Designing an antibody Fv against the scorpion toxin Lqh3

How does an antibody grip a surface that offers little charge to pair with? The site on alpha-like toxin Lqh3, from Leiurus hebraeus, spans loops, a helix and strands, mixing aromatic rings with glycines, serines and cysteines. A binder must fit this uneven surface while making up for the water it strips from polar groups.

Target sequence: VRDGYIAQPENCVYHCFPGSSGCDTLCKEKGGTSGHCGFKVGHGLACWCNALPDNVGIIVEGEKCHS

Starting Fv: VH: EVQLVESGGGLVQPGGSLRLSCAASGFTYSDSLDNWVRQAPGKGLEWVGEIINVDNRQTTHYAESVKGRFTISRDDSKNSLYLQMNSLKTEDTAVYYCARQAVTVTPSDDPDQYETPWGQGTTVTVSS VL: DIVMTQTPLSLSVTPGQPASISCKSSQSLDFGPVGSPLNWVLQKPGQSPQRLIYEASKRDSGVPDRFSGSGSGTDFTLKISRVEAEDVGVYYCMQMRTHLTFGQGTKLEIK

Predicted structure:
């Protein structure tokens, strides 16, 4: 399991907004234990997940979001 | 119960300064996006600026109309938000509201707890 | 800045009749599974704004079920199924994708 900013395909974050519980829900649906809206340098507000299964992507530092 | 009380407004001449305060009670979230919003007489709501504190990072952003003249700060020990207004202009005349929103919430958190209700506002009048 | 455009800007409604207010954003507010950061607030005469709807469609505590929000992407709607005298005031949509921006407001009056 890994903690990190959960990644969409092509190394893109899931953006979030203050006051949203959507990150926790997303993280649990993806097999994590919890999540929250955090701040990722270079990306802004983005969902952070705890204890994601190894088969769920997390943001790779230094790689571009290819959306 | 979460409450906000704005204060510090008053009558001031153009070019003057005021410091507004926003005292929160019952709001316990340290990671928050905090805003100042104003409403000129007979007009709609206008965003003034924000201070966001997330993951030990704090940033501010301001509306173009106030950039360079207004500064937002916060004091977590007093659970308070501040707006320092310098070089005031007549178009800054408005009721000023503050708002605080938790950034990190879960589905079990109560929306009435992680977003402050709007306070009564504090009135700033800039007139010669 | 994300521009929020409300229509109509003024609405005069017979008590008991429905009302509908549209809000369009200049950029998408769709965060996929995370939701849509679109709120509706009401400012009654002489009062501070109060939140009615958050996340586009969720009613705030104590808000009557005659108020409903809907929409996604750039198009959002607030509906009041049966307008009552206490519903008078100015309705604003506001977005929280970026810094807050507000629609121009829709003044609702009873005719």
């Amino acid at each position: 399991v890994r903690d990190g900013y959960i990644a969409q395909p092509e190394n893109c974050v899931y953006h979030c907004f203050p006051g949203s519980s959507g990150c926790d829900t997303l993280c649990k649906e993806k097999g994590g234990t919890s999540g929250h809206c955090g701040f990722k340098v270079g990306h802004g507000l983005a969902c952070w997940c705890n204890a994601l299964p190894d088969n769920v992507g997390i943001i790779v530092e230094g790689e571009k979001c290819h959306s | 119960e979460v409450q906000l009380v704005e204060s510090g407004g008053g009558l001031v001449q153009p070019g003057g300064s005021l410091r507004l305060s926003c005292a929160a009670s019952g709001f316990t979230y340290s990671d928050s996006l905090d805003n100042w919003v104003r409403q000129a007489p007979g007009k709609g709501l206008e965003w003034v600026g924000e201070i966001i504190n997330v993951d030990n990072r704090q940033t501010t952003h301001y509306a173009e109309s106030v950039k360079g003249r207004f500064t937002i700060s916060r004091d977590d020990s007093k659970n308070s938000l501040y707006l320092q207004m310098n070089s005031l202009k007549t178009e800054d005349t408005a009721v000023y509201y503050c708002a605080r929103q938790a950034v990190t919430v879960t589905p079990s958190d109560d929306p009435d707890q992680y977003e402050t209700p709007w306070g009564q506002g504090t009135t700033v009048t800039v007139s010669s | 800045d994300i521009v929020m455009t409300q229509t109509p800007l003024s609405l005069s409604v017979t008590p008991g009749q429905p009302a509908s207010i549209s809000c369009k954003s200049s950029q998408s507010l769709d965060f996929g599974p995370v939701g849509s950061p679109l709120n509706w607030v009401l400012q009654k005469p002489g009062q501070s704004p109060q939140r009615l709807i958050y996340e586009a469609s969720k009613r705030d505590s104590g808000v009557p079920d005659r108020f409903s929000g809907s929409g996604s992407g750039t198009d959002f709607t607030l509906k009041i199924s049966r307008v009552e005298a206490e519903d008078v005031g100015v309705y604003y949509c506001m977005q929280m994708r970026t810094h807050l921006t507000f629609g121009q407001g829709t003044k609702l009056e009873i005719k």

All structures and binding outcomes here are computed, and none comes from an assay. The prefixes H: and L: mark the binder's heavy and light chains, and residues without a prefix belong to the toxin. Numbering is sequential along each chain. Each round mutates the incumbent, the best design so far, and is judged against it.

1. What does H:V103N + L:V34W do? Prediction: binding is worse. In the starting design, L:Val34 of CDR-L1 lies against Cys16 and Gly22 and hydrogen-bonds through its backbone to Ser20, while H:Val103 of CDR-H3 grazes Cys37. The mutant cannot be placed reliably. Tryptophan may be too bulky, but the two mutations cannot be judged separately.

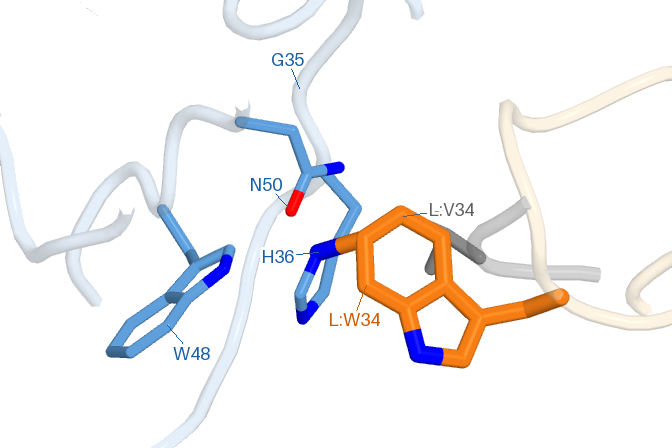
L:V34W near Gly35, His36, Trp48 and Asn50, with the old binder laid onto the new pose, the old side chain gray, the new one orange and target residues blue. In every panel, a dashed line is a polar contact in that particular model; the description keeps to bonds found in a majority of the models.

2. How does L:V34H fare alone? Prediction: it binds worse. A polar ring replaces the aliphatic group beside Cys16 and Gly22, and no dependable pose emerges. Histidine's shape or polarity may be a poor match for this spot.

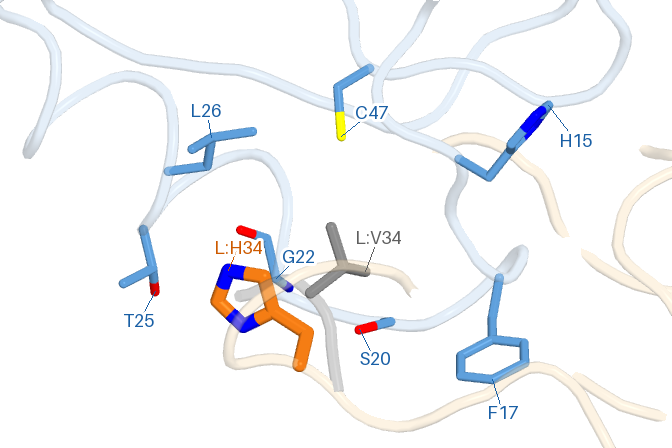
L:V34H with His15, Phe17, Ser20, Gly22, Leu26 and Cys47.

3. What follows from H:V103L + L:P37Y? Prediction: the pair binds worse. L:Pro37 in CDR-L1 originally rests on Phe17, whereas H:Val103 hardly reaches Cys37. The new contacts are uncertain. Replacing proline could alter the loop's shape, though the leucine may also contribute.

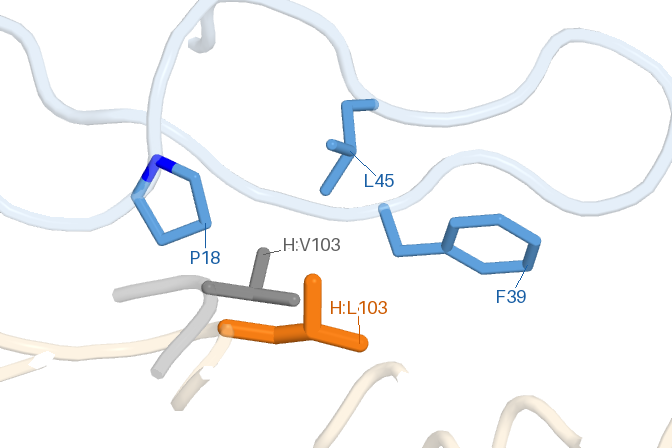
H:V103L near Pro18, Phe39 and Leu45, with the old binder laid onto the new pose.

4. What is the effect of H:Y114H + L:H99L? Prediction: binding is about the same, so the incumbent stays. H:Tyr114 in CDR-H3 contacts Gly19 and hydrogen-bonds to its backbone, while histidine only brushes it. Neither L:His99 in CDR-L3 nor its replacement touches the toxin steadily. New contacts may offset the loss: H:Gln101 hydrogen-bonds to the Pro18 backbone, and L:Glu55 meets Ser20.

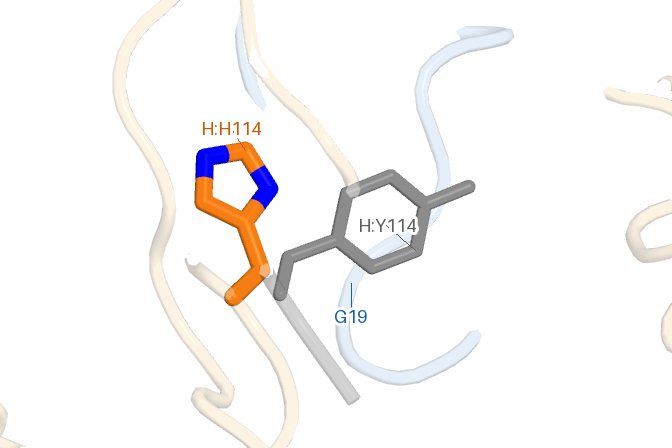
H:Y114H beside Gly19.

5. What happens with H:V105H? Prediction: there is no clear change, and the mutation is not kept. H:Val105 in CDR-H3 only skims Gly19 and Ser20, so there may be little to lose. The histidine's placement is too uncertain to say more.

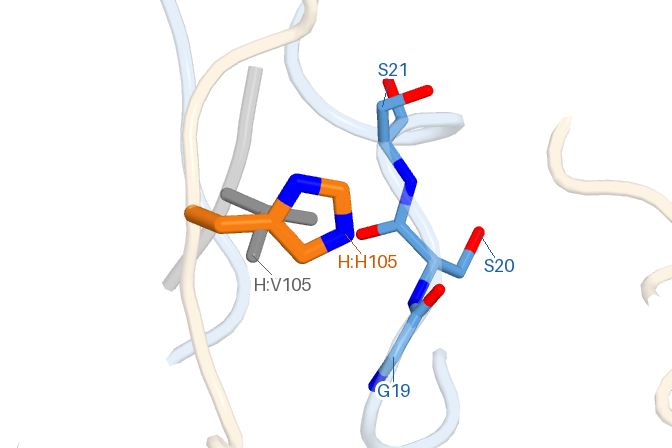
H:V105H with Gly19, Ser20 and Ser21.

6. How does the site respond to H:Q101K? Prediction: the mutant binds worse. Neutral H:Gln101 in CDR-H3 sits against Pro18. Burying a charge there could be costly, but the lysine variant has no trustworthy pose to confirm this.

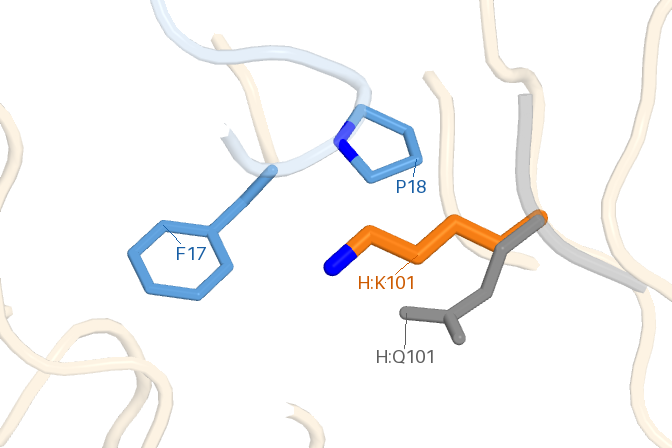
H:Q101K near Phe17 and Pro18, with the old binder laid onto the new pose.

7. What comes of H:R57L + L:V34L? Prediction: this design binds better and becomes the incumbent. In CDR-H2, H:Arg57 only grazes Val41, whereas H:Leu57 rests on Phe39. L:Leu34 keeps the contacts with Cys16 and Gly22 and reaches Cys47, although the Ser20 hydrogen bond disappears and L:Pro33 leaves Leu26. Added nonpolar contact at either position could explain the gain.

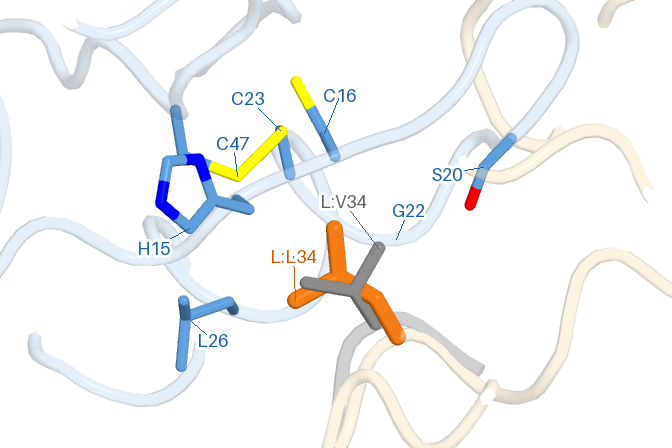
L:V34L with Cys16, Ser20, Gly22, Cys23, Leu26 and Cys47.

8. What does H:A102P do in CDR-H3? Prediction: it binds better and is carried forward. Like alanine, proline makes a backbone-to-backbone hydrogen bond with Gly19, which it can do through its carbonyl. H:Tyr114 loses both its packing and its hydrogen bond with Gly19, so the contacts do not explain the gain. Proline's ring may hold the loop nearer its bound shape.

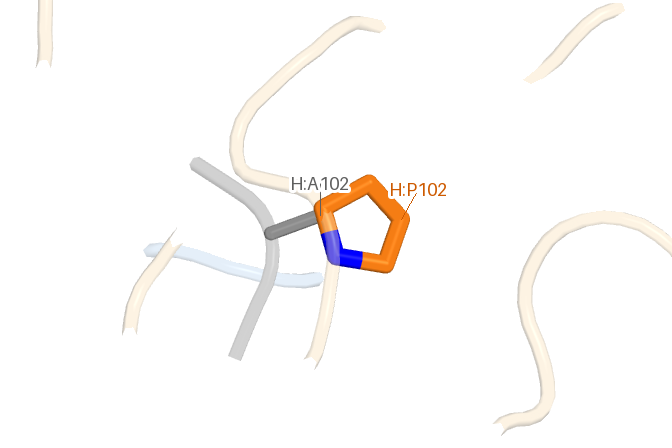
H:A102P, with no target residue close enough to be drawn.

9. What about the reversion H:L57R? Prediction: binding is essentially unchanged, and the incumbent keeps leucine. Arginine now lies against Phe39 as leucine does, while H:Asp55 gains contact with Phe39 and L:Leu34 with Tyr14. This suggests that L:V34L supplies most of the gain in round 7.

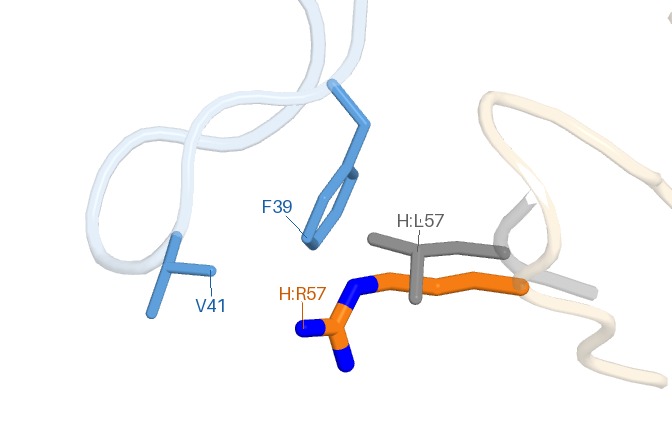
H:L57R with Phe39 and Val41.

10. How does L:F31I + L:M96F compare? Prediction: it binds far worse. In CDR-L1, isoleucine touches His15, Cys16 and Phe17, as L:Phe31 does. In CDR-L3, L:Phe96 presses on Phe17 and Pro18, which methionine hardly reaches. H:Val103 gains Leu45, and L:Leu34 trades Cys47 for Leu26. These contacts do not account for so large a drop, which might reflect the loss of one ring or crowding by the other.

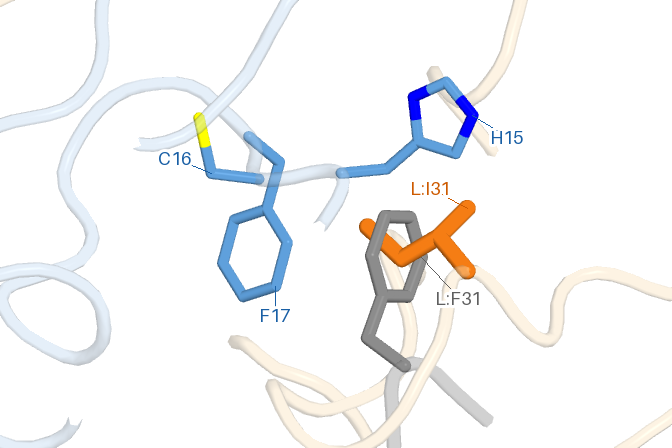
L:F31I with His15, Cys16 and Phe17.

11. What results from H:T104L + L:P37Y? Prediction: binding is much worse. H:Thr104 in CDR-H3 lightly touches Ser20 and L:Pro37 rests on Phe17, but neither replacement can be located with confidence. L:P37Y is shared with round 3, which makes it the likelier cause without isolating it.

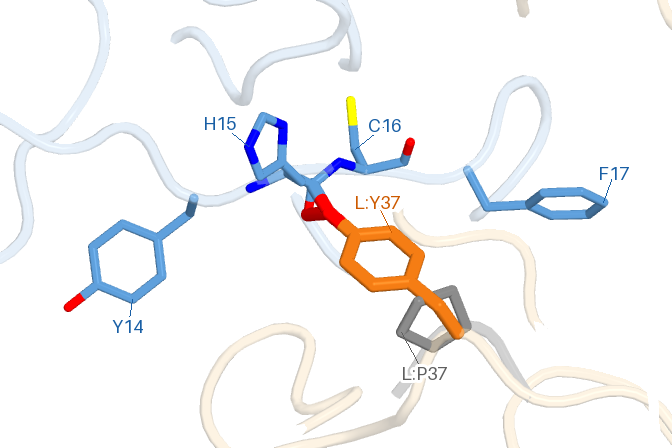
L:P37Y near Tyr14, His15, Cys16 and Phe17, with the old binder laid onto the new pose.

12. What does the reversion L:L34V show? Prediction: it probably binds worse, so leucine stays. Valine keeps Cys16 and Gly22 and adds Phe17, but no longer reaches Cys47. Elsewhere, H:Thr106 meets His36, L:Pro33 regains Leu26 and L:Glu55 hydrogen-bonds to the Ser21 backbone. The longer side chain's reach may matter more than these additions.

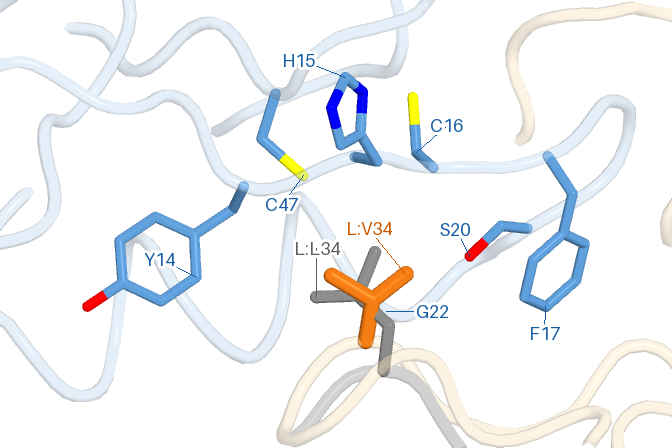
L:L34V with Tyr14, Cys16, Phe17, Ser20, Gly22 and Cys47.

13. Where does H:V54I + L:P37Y lead? Prediction: the design binds far worse. In the incumbent, H:Val54 of CDR-H2 nestles against Gly38, Phe39 and Leu45, and L:Pro37 against Phe17. The mutant's arrangement is unresolved. Either larger residue might crowd its neighbours, though the tyrosine is the recurring suspect.

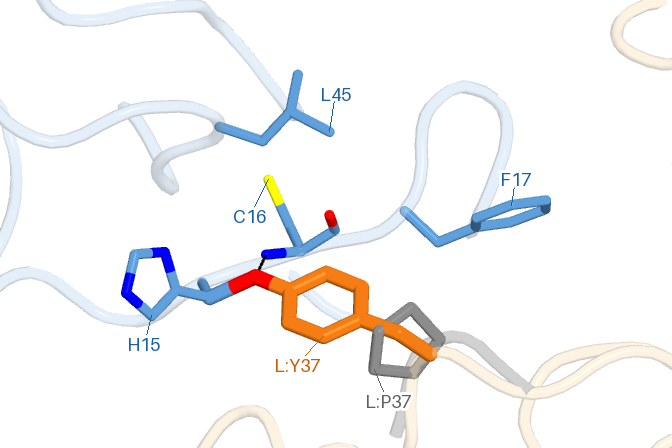
L:P37Y near His15, Cys16, Phe17 and Leu45, with the old binder laid onto the new pose.

14. What does L:H99P do in CDR-L3? Prediction: it binds worse. Neither residue has a steady contact with the toxin, so direct interactions offer no explanation. Since leucine appears tolerated here in round 4, proline's backbone restriction may be distorting the loop.

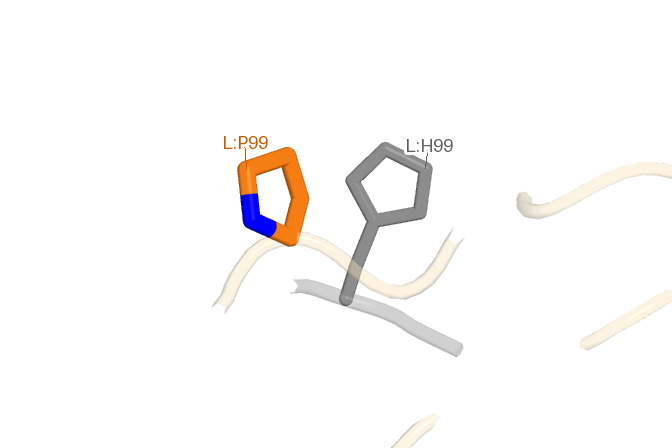
L:H99P, with no target residue close enough to be drawn.

15. How does H:L57R + L:L34I fare? Prediction: the pair binds better and takes over as incumbent. H:Arg57 preserves the Phe39 contact. L:Ile34 retains Cys16, Gly22 and Cys47, adds Phe17, Cys23 and Leu26, and restores the backbone hydrogen bond to Ser20. Because H:L57R alone is neutral in round 9, isoleucine probably deserves the credit. It combines valine's branching near the backbone with leucine's size, which may suit this nonpolar patch.

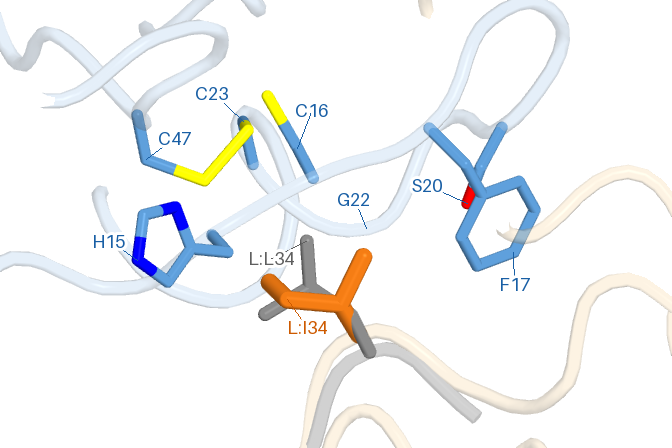
L:L34I with Cys16, Phe17, Ser20, Gly22, Cys23 and Cys47.

16. What is the effect of H:T106S + L:F31V? Prediction: binding is far worse. H:Thr106 in CDR-H3 leans on Asp24, whereas serine holds no steady contact. L:Val31 still touches His15, Cys16 and Phe17. H:Gln101 and H:Val105 gain hydrogen bonds and H:Val103 meets Leu45, but H:Leu33 loses Pro18 and H:Val54 loses Gly38 and Leu45. As in round 10, removing the L:Phe31 ring is a plausible cause, though again a second mutation is present.

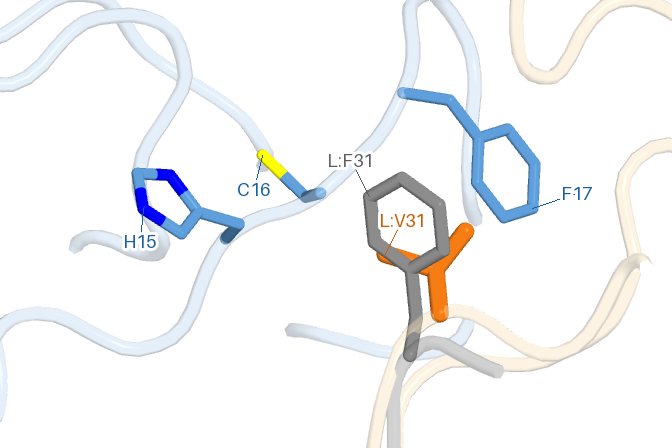
L:F31V with His15, Cys16 and Phe17.

17. What happens with L:F31Y alone? Prediction: it binds about as well, and phenylalanine is retained. Tyrosine covers the same stretch from His15 to Phe17, consistent with a ring being useful and the hydroxyl adding little. CDR-H3 gains contacts with Gly35, His36 and Leu45, while CDR-H2 loses some with Gly38 and Leu45 and its hydrogen bond to Phe39.

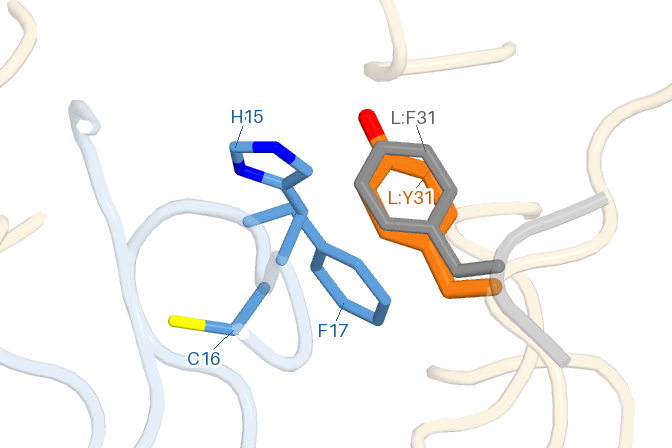
L:F31Y with His15, Cys16 and Phe17.

18. What comes of H:R57L + L:P37F? Prediction: this design binds much worse. The original residues contact Phe39 and Phe17 respectively, and the mutant yields no reliable complex. Arginine and leucine appear interchangeable in round 9, so suspicion falls on replacing L:Pro37, here with a ring that lacks tyrosine's hydroxyl.

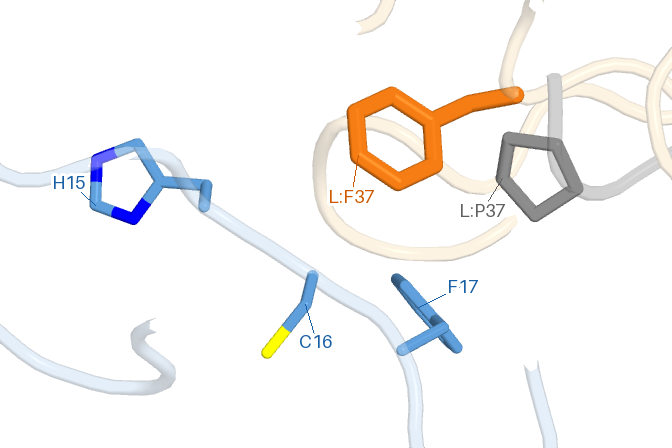
L:P37F with His15, Cys16 and Phe17.

19. How does H:D55N + L:P37V compare? Prediction: it binds far worse. H:Asp55 in CDR-H2 touches Gly38 and hydrogen-bonds to the Phe39 backbone, and L:Pro37 rests on Phe17. Where their replacements sit is unclear. Valine is fairly small, so proline's shape may matter beyond its size, but the loss of aspartate could also be responsible.

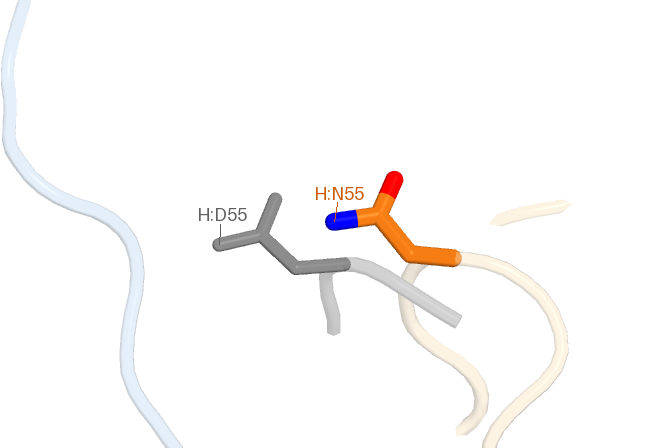
H:D55N, with the old binder laid onto the new pose and no target residue close enough to be drawn.

The best design overall is the incumbent from round 15, which differs from the start by H:A102P + L:V34I. It is predicted to bind far better than the starting Fv, and its interface is modelled with moderate confidence.

Final Fv: VH: EVQLVESGGGLVQPGGSLRLSCAASGFTYSDSLDNWVRQAPGKGLEWVGEIINVDNRQTTHYAESVKGRFTISRDDSKNSLYLQMNSLKTEDTAVYYCARQPVTVTPSDDPDQYETPWGQGTTVTVSS VL: DIVMTQTPLSLSVTPGQPASISCKSSQSLDFGPIGSPLNWVLQKPGQSPQRLIYEASKRDSGVPDRFSGSGSGTDFTLKISRVEAEDVGVYYCMQMRTHLTFGQGTKLEIK

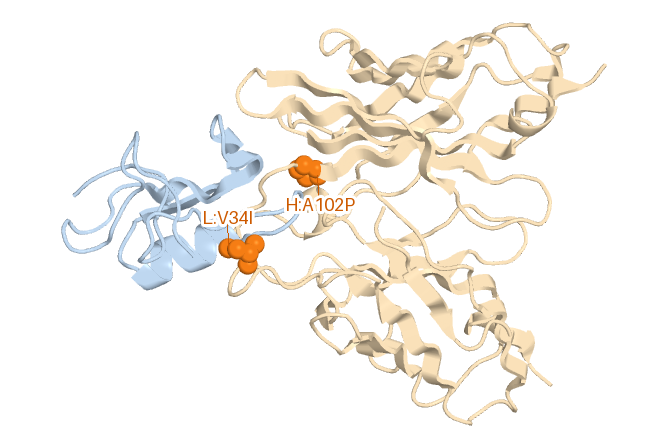
The whole final complex, with the target pale blue, the binder pale orange and the side chains that differ from the start as orange spheres.

What does Lqh3 want from a binder? In CDR-L1, the predictions favor a medium-sized aliphatic residue against Cys16, Gly22, Cys23, Leu26 and Cys47. L:Ile34 does best, followed by leucine and then probably valine. They also favor keeping an aromatic ring, L:Phe31 or tyrosine, along His15 to Phe17, and keeping L:Pro37 against Phe17.

In the heavy chain, the predictions favor H:Pro102, whose backbone joins that of H:Val103 in hydrogen-bonding to Gly19, and neutral H:Gln101 beside Pro18. H:Val54 and H:Asp55 cover Gly38 and Phe39 in the model, while H:Arg57 can give way to leucine with little predicted effect.

The predictions argue against histidine in place of L:Ile34, lysine in place of H:Gln101 and proline in place of L:His99. They also discourage tryptophan for L:Ile34, aliphatic substitutes for L:Phe31 and each tested replacement of L:Pro37, although that evidence comes only from paired mutations.